The starting design is a 77-residue minibinder that rests two helices against its target, a DUF3768 domain-containing protein from Chryseobacterium. Because the structures and outcomes are computed rather than measured, every effect on binding is a prediction.

Target sequence: MISIDELNSMVHNKTSKENNLNLQVNSTSKNWYGKYSLSLNEDSEDWRDIHEIILEISKDSVTYKATGFQLYEFYKLEIKERKEAAIHLNFSKALDNTENQVFLEQTKDFGTITFDGSKYFWKCPYIDKSFTDGKKKTYILKKEAYK

Starting binder sequence: DRAALERILRQYRRDLDWLYRLQKRLRARGGDPNSERLLREIREYVEAQYDYFRSNPGFPDADVLERLARLRRAMRR

The two are predicted to dock like this:
């Protein structure tokens, strides 16, 4: 298997391989690095219910940011398990004193992201508790283009 | 209480920045009825907030007023 293909060490070289890095990664395992977004309640009658979630996976960290009216959560997550086409995430710590005790006391499980070759799906207990009244849903993540 | 005021102002600034990003996204979708309704309601909220703080000199701080003014200008285009 890949010996250095940890999320923390996915980068092989700095600049001379930036054009070919995506091809090499795609040949053996899923490259999870990137910025992922999810918008919730976009069809709501009240704009105050619209929330955005940004998940960023990099070699150094996994961060989760939820924003909305009267809502700001900024967490570091940890990878509990990585499989060929799935990654499981858990709460690690709150940043900027943004810990939401109400929901973190109910679950610290940030669930599993899967990739089916086309779309990223997220089953996330924390989001279910926080934003869907506990209804289990599968969320579709949008991986944002790098600049 | 000074710390409490600072926390309230930080959250309010975050709310204004969030609204700025939200209105940009809604405008980028183009004219579907839900986006237009949400934009109208956000515009009404922003105008009311601006009128309130404009009428109360010495509060809020200059950074909050700048964020409100920027958002108000963006919503009027």
């Amino acid at each position: 298997m890949i010996s250095i293909d940890e999320l923390n060490s996915m980068v092989h070289n700095k600049t001379s391989k930036e054009n070919n890095l995506n091809l090499q990664v795609n040949s053996t395992s899923k490259n999870w690095y990137g910025k992922y977004s999810l918008s919730l309640n976009e069809d709501s009658e009240d704009w105050r219910d619209i929330h955005e979630i940004i998940l960023e996976i990099s070699k150094d960290s996994v961060t989760y940011k939820a924003t909305g009216f009267q809502l700001y959560e900024f967490y570091k997550l940890e990878i509990k398990e990585r499989k060929e086409a799935a990654i499981h995430l858990n709460f690690s710590k709150a940043l900027d004193n943004t810990e939401n005790q109400v929901f973190l006391e109910q679950t610290k499980d940030f669930g599993t992201i899967t990739f089916d070759g086309s779309k990223y799906f997220w089953k996330c207990p924390y989001i279910d508790k926080s934003f869907t009244d506990g209804k289990k849903k599968t969320y579709i993540l949008k991986k944002e283009a790098y600049k | 209480d000074r710390a409490a005021l600072e926390r309230i102002l930080r959250q309010y600034r975050r709310d204004l920045d969030w609204l700025y990003r939200l209105q940009k996204r809604l405008r980028a979708r183009g004219g579907d009825p839900n986006s237009e309704r949400l934009l109208r309601e956000i515009r009404e909220y922003v105008e009311a907030q601006y009128d309130y703080f404009r009428s109360n000199p010495g509060f809020p701080d200059a950074d909050v007023l700048e964020r409100l003014a920027r958002l108000r200008r963006a919503m009027r285009r």

In the binder's first helix, Q11, R14 and D15 meet the target's F69, Q70 and Y72, with D15 hydrogen bonding to Q70. Binder W18 covers target I50 and T67 to F69, L19 touches W47, and L22 touches I50. Binder R25 forms salt bridges with target E42 and E52, and R29 with E42. In the second helix, binder N34 and R37 hydrogen bond to the backbone of the target's E42 to E45 loop, while L38, I42 and Y45 gather around target W47.

## Mutant 1: position 45

Predicted affinity goes down sharply with Y to N at position 45. The binder's tyrosine lies against target W47 and F69, whereas asparagine reaches only W47. A small polar amide probably covers this aromatic patch poorly.

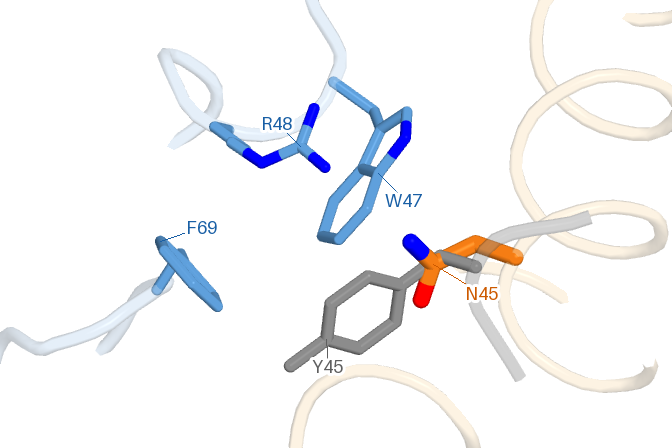
Y to N at position 45 beside target W47, R48 and F69, with the old side chain gray, the new one orange and target residues blue. Dashes in these pictures mark polar contacts in a single prediction; the text goes by what most predictions agree on, which may be fewer bonds.

## Mutant 2: position 22

With L to A at position 22, binding probably deteriorates severely. Leucine rests on target I50, but alanine makes no lasting contact, and the binder adopts a different pose. The longer hydrophobic side chain appears to help seat the first helix.

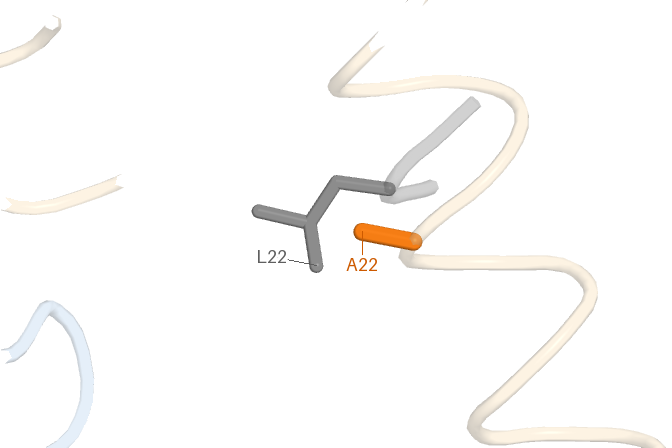
L to A at position 22, with the old binder laid onto the new pose and no target residue close enough to draw.

## Mutant 3: positions 18 and 21

Carrying W to N at position 18 and R to N at position 21, the binder forms a much weaker predicted interaction than the starting design. No reliable pose emerges. Tryptophan had covered target I50 and T67 to F69, while arginine only grazed E52 and T67. Losing the ring is the likelier cause, although the replacements are not separated.

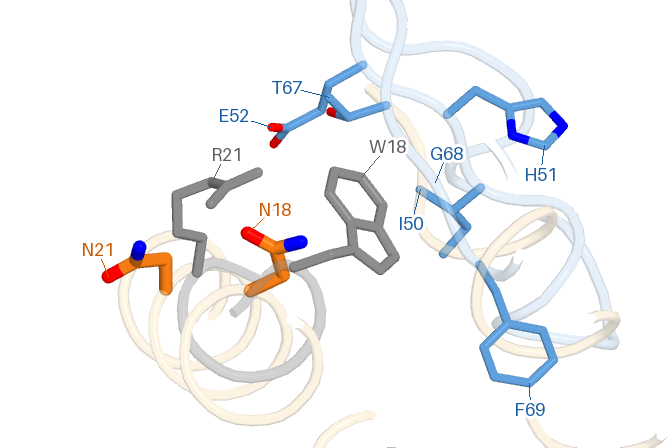
W to N at position 18 and R to N at position 21, laid onto the earlier pose near target I50, E52, T67 and F69.

## Mutant 4: positions 42 and 45

Together, I to H at position 42 and Y to F at position 45 greatly lower predicted affinity. Both original residues contact target W47, and the mutant has no dependable pose. Histidine brings polarity to a hydrophobic contact and phenylalanine removes a hydroxyl, so either could be responsible.

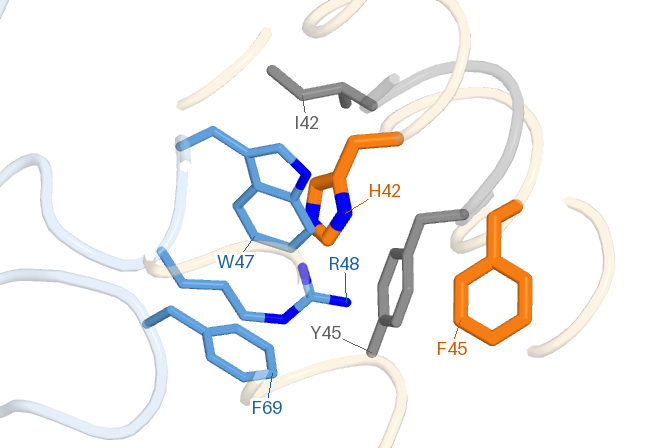
I to H at position 42 and Y to F at position 45, laid onto the earlier pose near target W47, R48 and F69.

## Mutant 5: position 11

With Q to R at position 11, the binder is expected to stick about as tightly as before. Glutamine touches target Q70, while arginine finds no stable partner, suggesting that this contact contributes little. The starting design remains the best design so far.

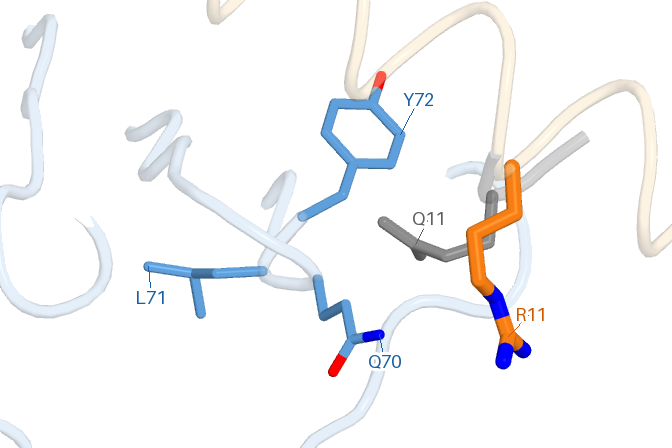
Q to R at position 11 near target Q70, L71 and Y72.

## Mutant 6: position 18

Judged against the best design so far, W to F at position 18 confers improved predicted binding. Phenylalanine keeps contact with target I50, T67 and G68, gives up F69 and reaches E52. Binder R21 also gains a salt bridge to target E52 and a hydrogen bond to T67. The smaller ring may preserve hydrophobic cover while letting this arginine engage. The replacement is carried forward.

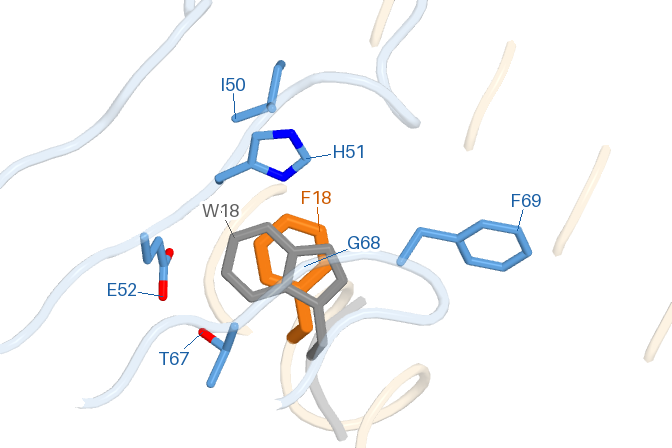
W to F at position 18 among target I50, E52, T67, G68 and F69.

## Mutant 7: positions 1 and 14

Predicted affinity stays about the same with D to S at position 1 and R to Q at position 14. Position 1 makes no lasting target contact in either form, and glutamine lies against target Y72 as arginine did. Binder R10 gains a hydrogen bond to the target's D96 backbone without evident benefit. Neither replacement is kept.

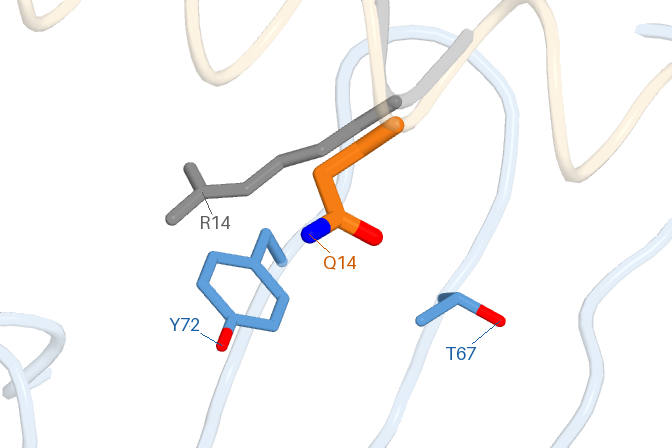
R to Q at position 14 near target T67 and Y72.

## Mutant 8: positions 14 and 15

With R to Q at position 14 and D to E at position 15, binding probably deteriorates greatly. The mutant cannot be placed with confidence. Binder D15 had hydrogen bonded to target Q70, including its backbone, and a longer side chain may spoil that geometry. Mutant 7 tolerated Q14, so suspicion falls on E15 or the combination.

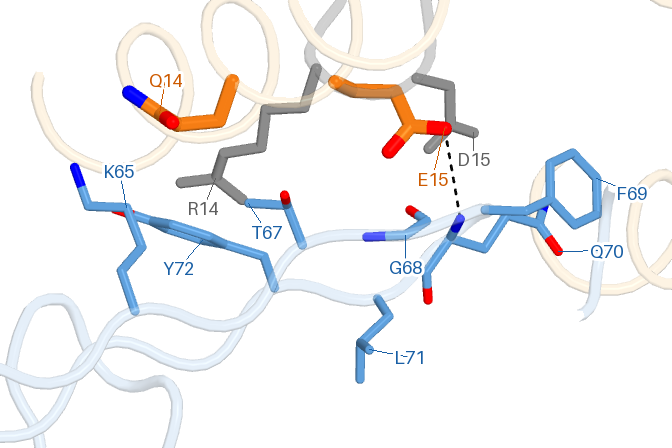
R to Q at position 14 and D to E at position 15 near target T67 to Y72.

## Mutant 9: positions 15 and 34

Carrying D to M at position 15 and N to Q at position 34, the binder forms a far weaker predicted interaction than the best design so far. Methionine loses target F69 and Q70 and only brushes G68. The pose shifts, and binder Q11, R21 and R25 lose contacts. Binder Q34 gains hydrogen bonds to the backbone of target D43 and S44, so the lost Q70 bonding is the more plausible cause.

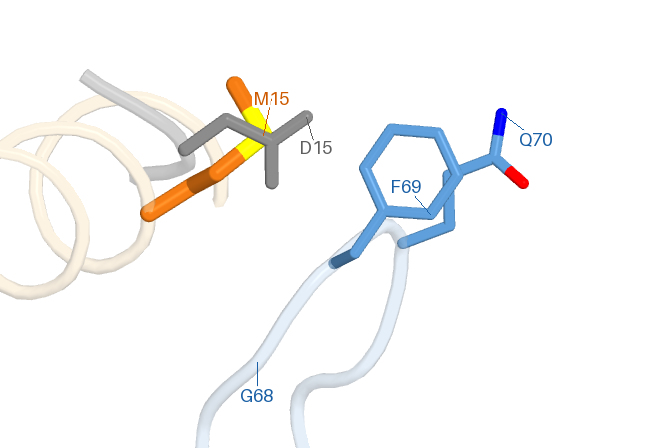
D to M at position 15 near target G68, F69 and Q70.

## Mutant 10: positions 34 and 41

Combining N to Q at position 34 with E to K at position 41 raises predicted affinity. Both old side chains only skimmed the target. Glutamine now hydrogen bonds to the backbone of target D43 and S44, and lysine to that of E45. Binder L38 gains contact with target E45 and D46, although F18, R25 and R37 lose some contacts. Longer reach and a positive charge plausibly suit this acidic loop, but neither replacement can take sole credit. Both are carried forward.

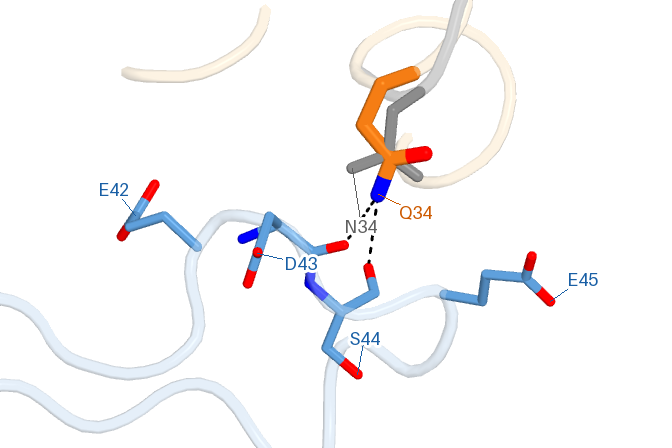
N to Q at position 34 beside target E42, D43, S44 and E45.

## Mutant 11: positions 14 and 41

With R to Q at position 14 and K to D at position 41, the binder is expected to stick much as before. Aspartate loses lysine's hydrogen bond to target E45, while glutamine keeps Y72, touches T67 and bonds to the backbone of G68 and L71. These effects may cancel, or the lysine may matter little. Neither replacement is kept.

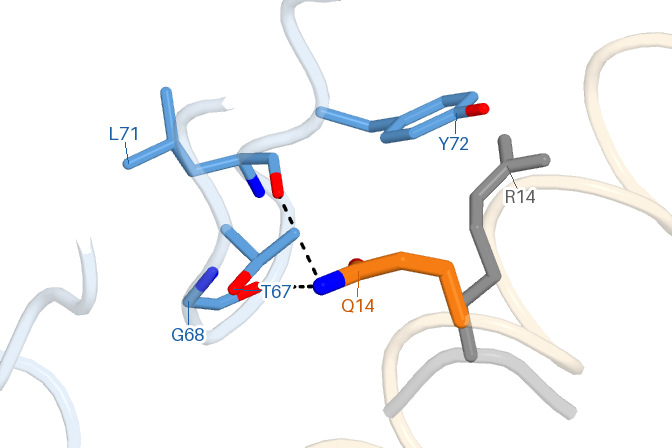
R to Q at position 14 among target T67, G68, L71 and Y72.

## Mutant 12: positions 14 and 47

Against the best design so far, R to Q at position 14 with E to D at position 47 confers no clear change in predicted binding. Binder position 47 has no persistent target contact either way. Glutamine still touches target Y72, but the backbone bonds of mutant 11 do not recur. The mutant is set aside.

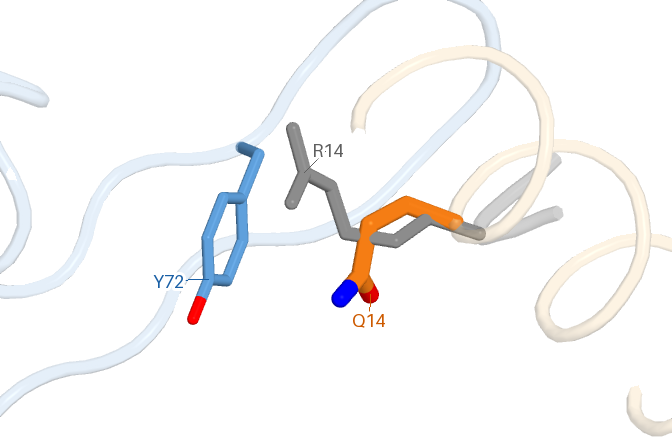
R to Q at position 14 beside target Y72.

## Mutant 13: position 15

Predicted affinity goes down with D to E at position 15. Glutamate stays on target F69 but loses the hydrogen bonds to Q70, and binder Q11 also leaves Q70. New contacts from binder F18, R25 and Y45 do not compensate. Because the charge is unchanged, side-chain length is the likely problem.

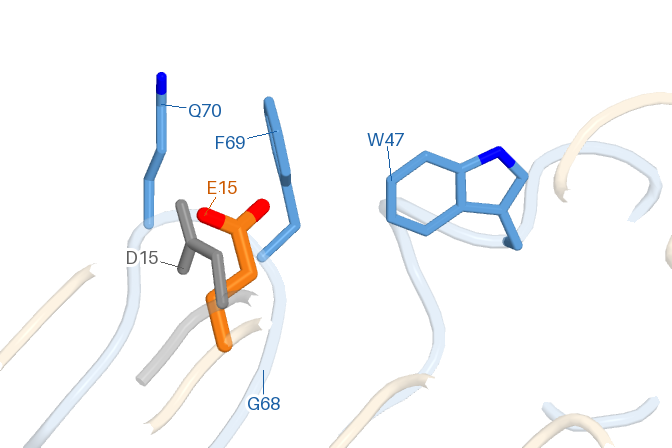
D to E at position 15 near target W47, G68, F69 and Q70.

## Mutant 14: position 15

With D to Q at position 15, binding probably deteriorates. Glutamine retains target F69 and the hydrogen bond to the Q70 backbone, but loses aspartate's other interactions with Q70. The backbone bond alone seems insufficient with this longer side chain.

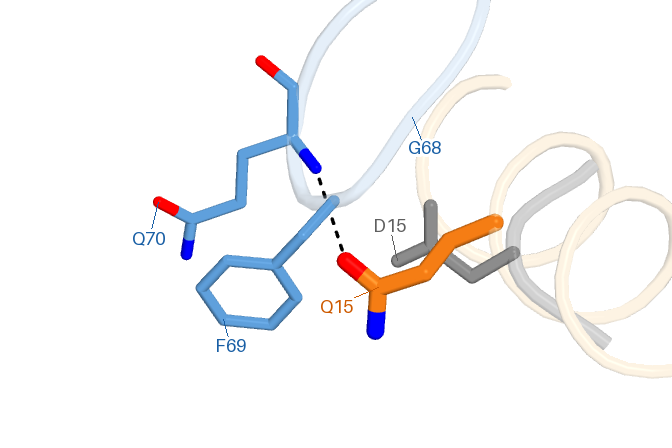
D to Q at position 15 near target G68, F69 and Q70.

## Mutant 15: position 15

Carrying V in place of D at position 15, the binder forms a much weaker predicted interaction than the best design so far. No trustworthy pose results. Valine is compact, but its branched, nonpolar side chain cannot hydrogen bond to target Q70, suggesting that small size is not enough.

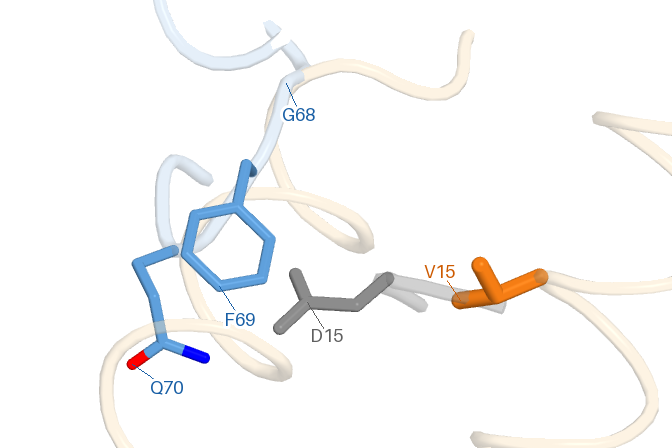
D to V at position 15, laid onto the earlier pose near target G68, F69 and Q70.

## Mutant 16: positions 5 and 10

Together, L to V at position 5 and R to Q at position 10 leave predicted affinity essentially unchanged. Neither position holds a target contact before or after. Binder Y45, which touches only target W47 in the best design so far, regains F69 without apparent benefit. Neither replacement is kept.

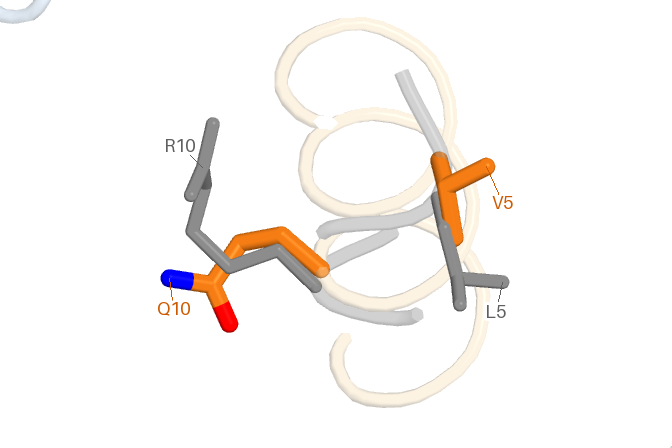
L to V at position 5 and R to Q at position 10, with no target residue close enough to draw.

## Mutant 17: positions 15 and 41

With D to H at position 15 and K to E at position 41, the binder is expected to stick far less tightly. Histidine touches target F69 but loses Q70, as does binder Q11. Glutamate gives up the hydrogen bond to target E45, and binder L38 loses E45 too. Since mutant 11 tolerated an acid at position 41, histidine is the stronger suspect.

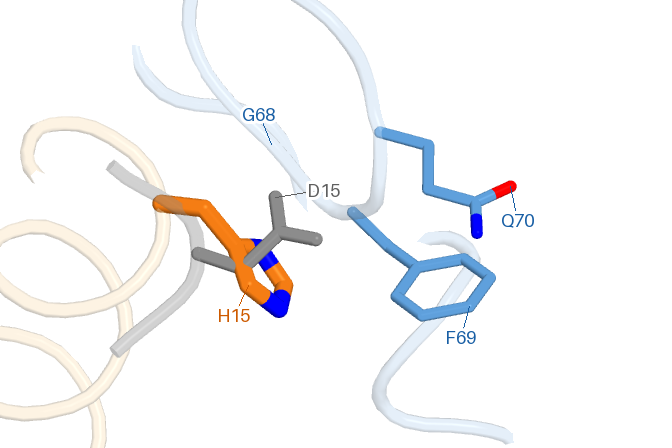
D to H at position 15 near target G68, F69 and Q70.

## Mutant 18: positions 15 and 19

Relative to the best design so far, D to N at position 15 with L to A at position 19 confers no clear change in predicted binding. Asparagine keeps target F69 and the Q70 backbone bond. Alanine still touches target W47, which binder F18 and L22 now also reach, while L38 and K41 lose E45. Asparagine's aspartate-like length may explain the tolerance, though repacking around W47 could mask a cost. The mutant is not adopted.

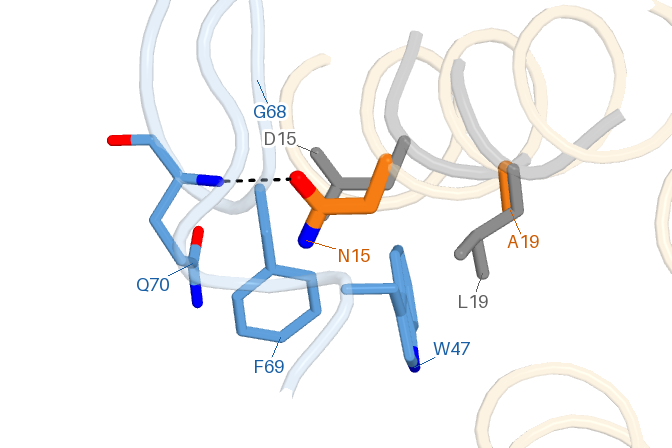
D to N at position 15 and L to A at position 19 near target W47, G68, F69 and Q70.

## Mutant 19: positions 15 and 18

Predicted affinity goes down with D to N at position 15 and F to W at position 18. Asparagine retains target F69, Q70 and the backbone bond. Tryptophan adds target W47, T67 and F69 but loses E52, and binder L38 loses E45 and D46. Broader ring contact thus brings no net gain, consistent with mutant 6, although asparagine may share the responsibility.

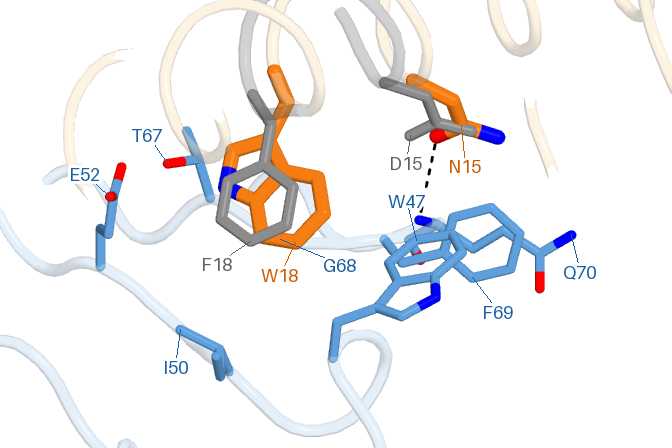
D to N at position 15 and F to W at position 18 near target W47, I50, E52, F69 and Q70.

## What the predictions favor

The best design overall is mutant 10, which carries W to F at position 18, N to Q at position 34 and E to K at position 41. It has a confidently modelled interface and is predicted to bind better than the starting design.

Final binder sequence: DRAALERILRQYRRDLDFLYRLQKRLRARGGDPQSERLLRKIREYVEAQYDYFRSNPGFPDADVLERLARLRRAMRR

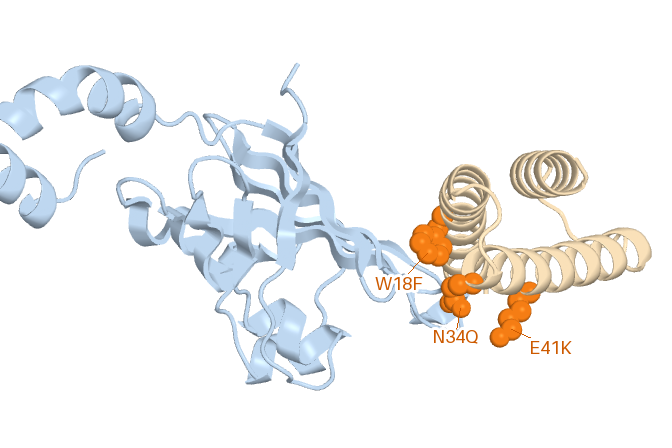
The final complex, with the target pale blue, the binder pale orange and side chains that differ from the start shown as orange spheres.

The predictions favor a short hydrogen-bonding side chain at binder position 15, facing target Q70. Aspartate is the best supported, and asparagine is tolerated only alongside A19. Around target I50, they favor phenylalanine over tryptophan at binder position 18, and leucine at 22. Target W47 is cradled by binder L19, L38, I42 and Y45, with tyrosine strongly preferred to asparagine at 45.

On the target's acidic side, binder R21, R25 and R29 supply salt bridges to E42 or E52, though none is tested alone. Binder Q34 and K41 are favored as a pair for bonding to the backbone of target D43 to E45, without a clear need for positive charge at 41. Binder positions 1, 5, 10, 11, 14 and 47 appear more permissive.

The changes to avoid are longer, bulkier or nonpolar side chains at binder position 15, trimming L22 to alanine, and polar substitutes in the hydrophobic contacts with target W47 and I50.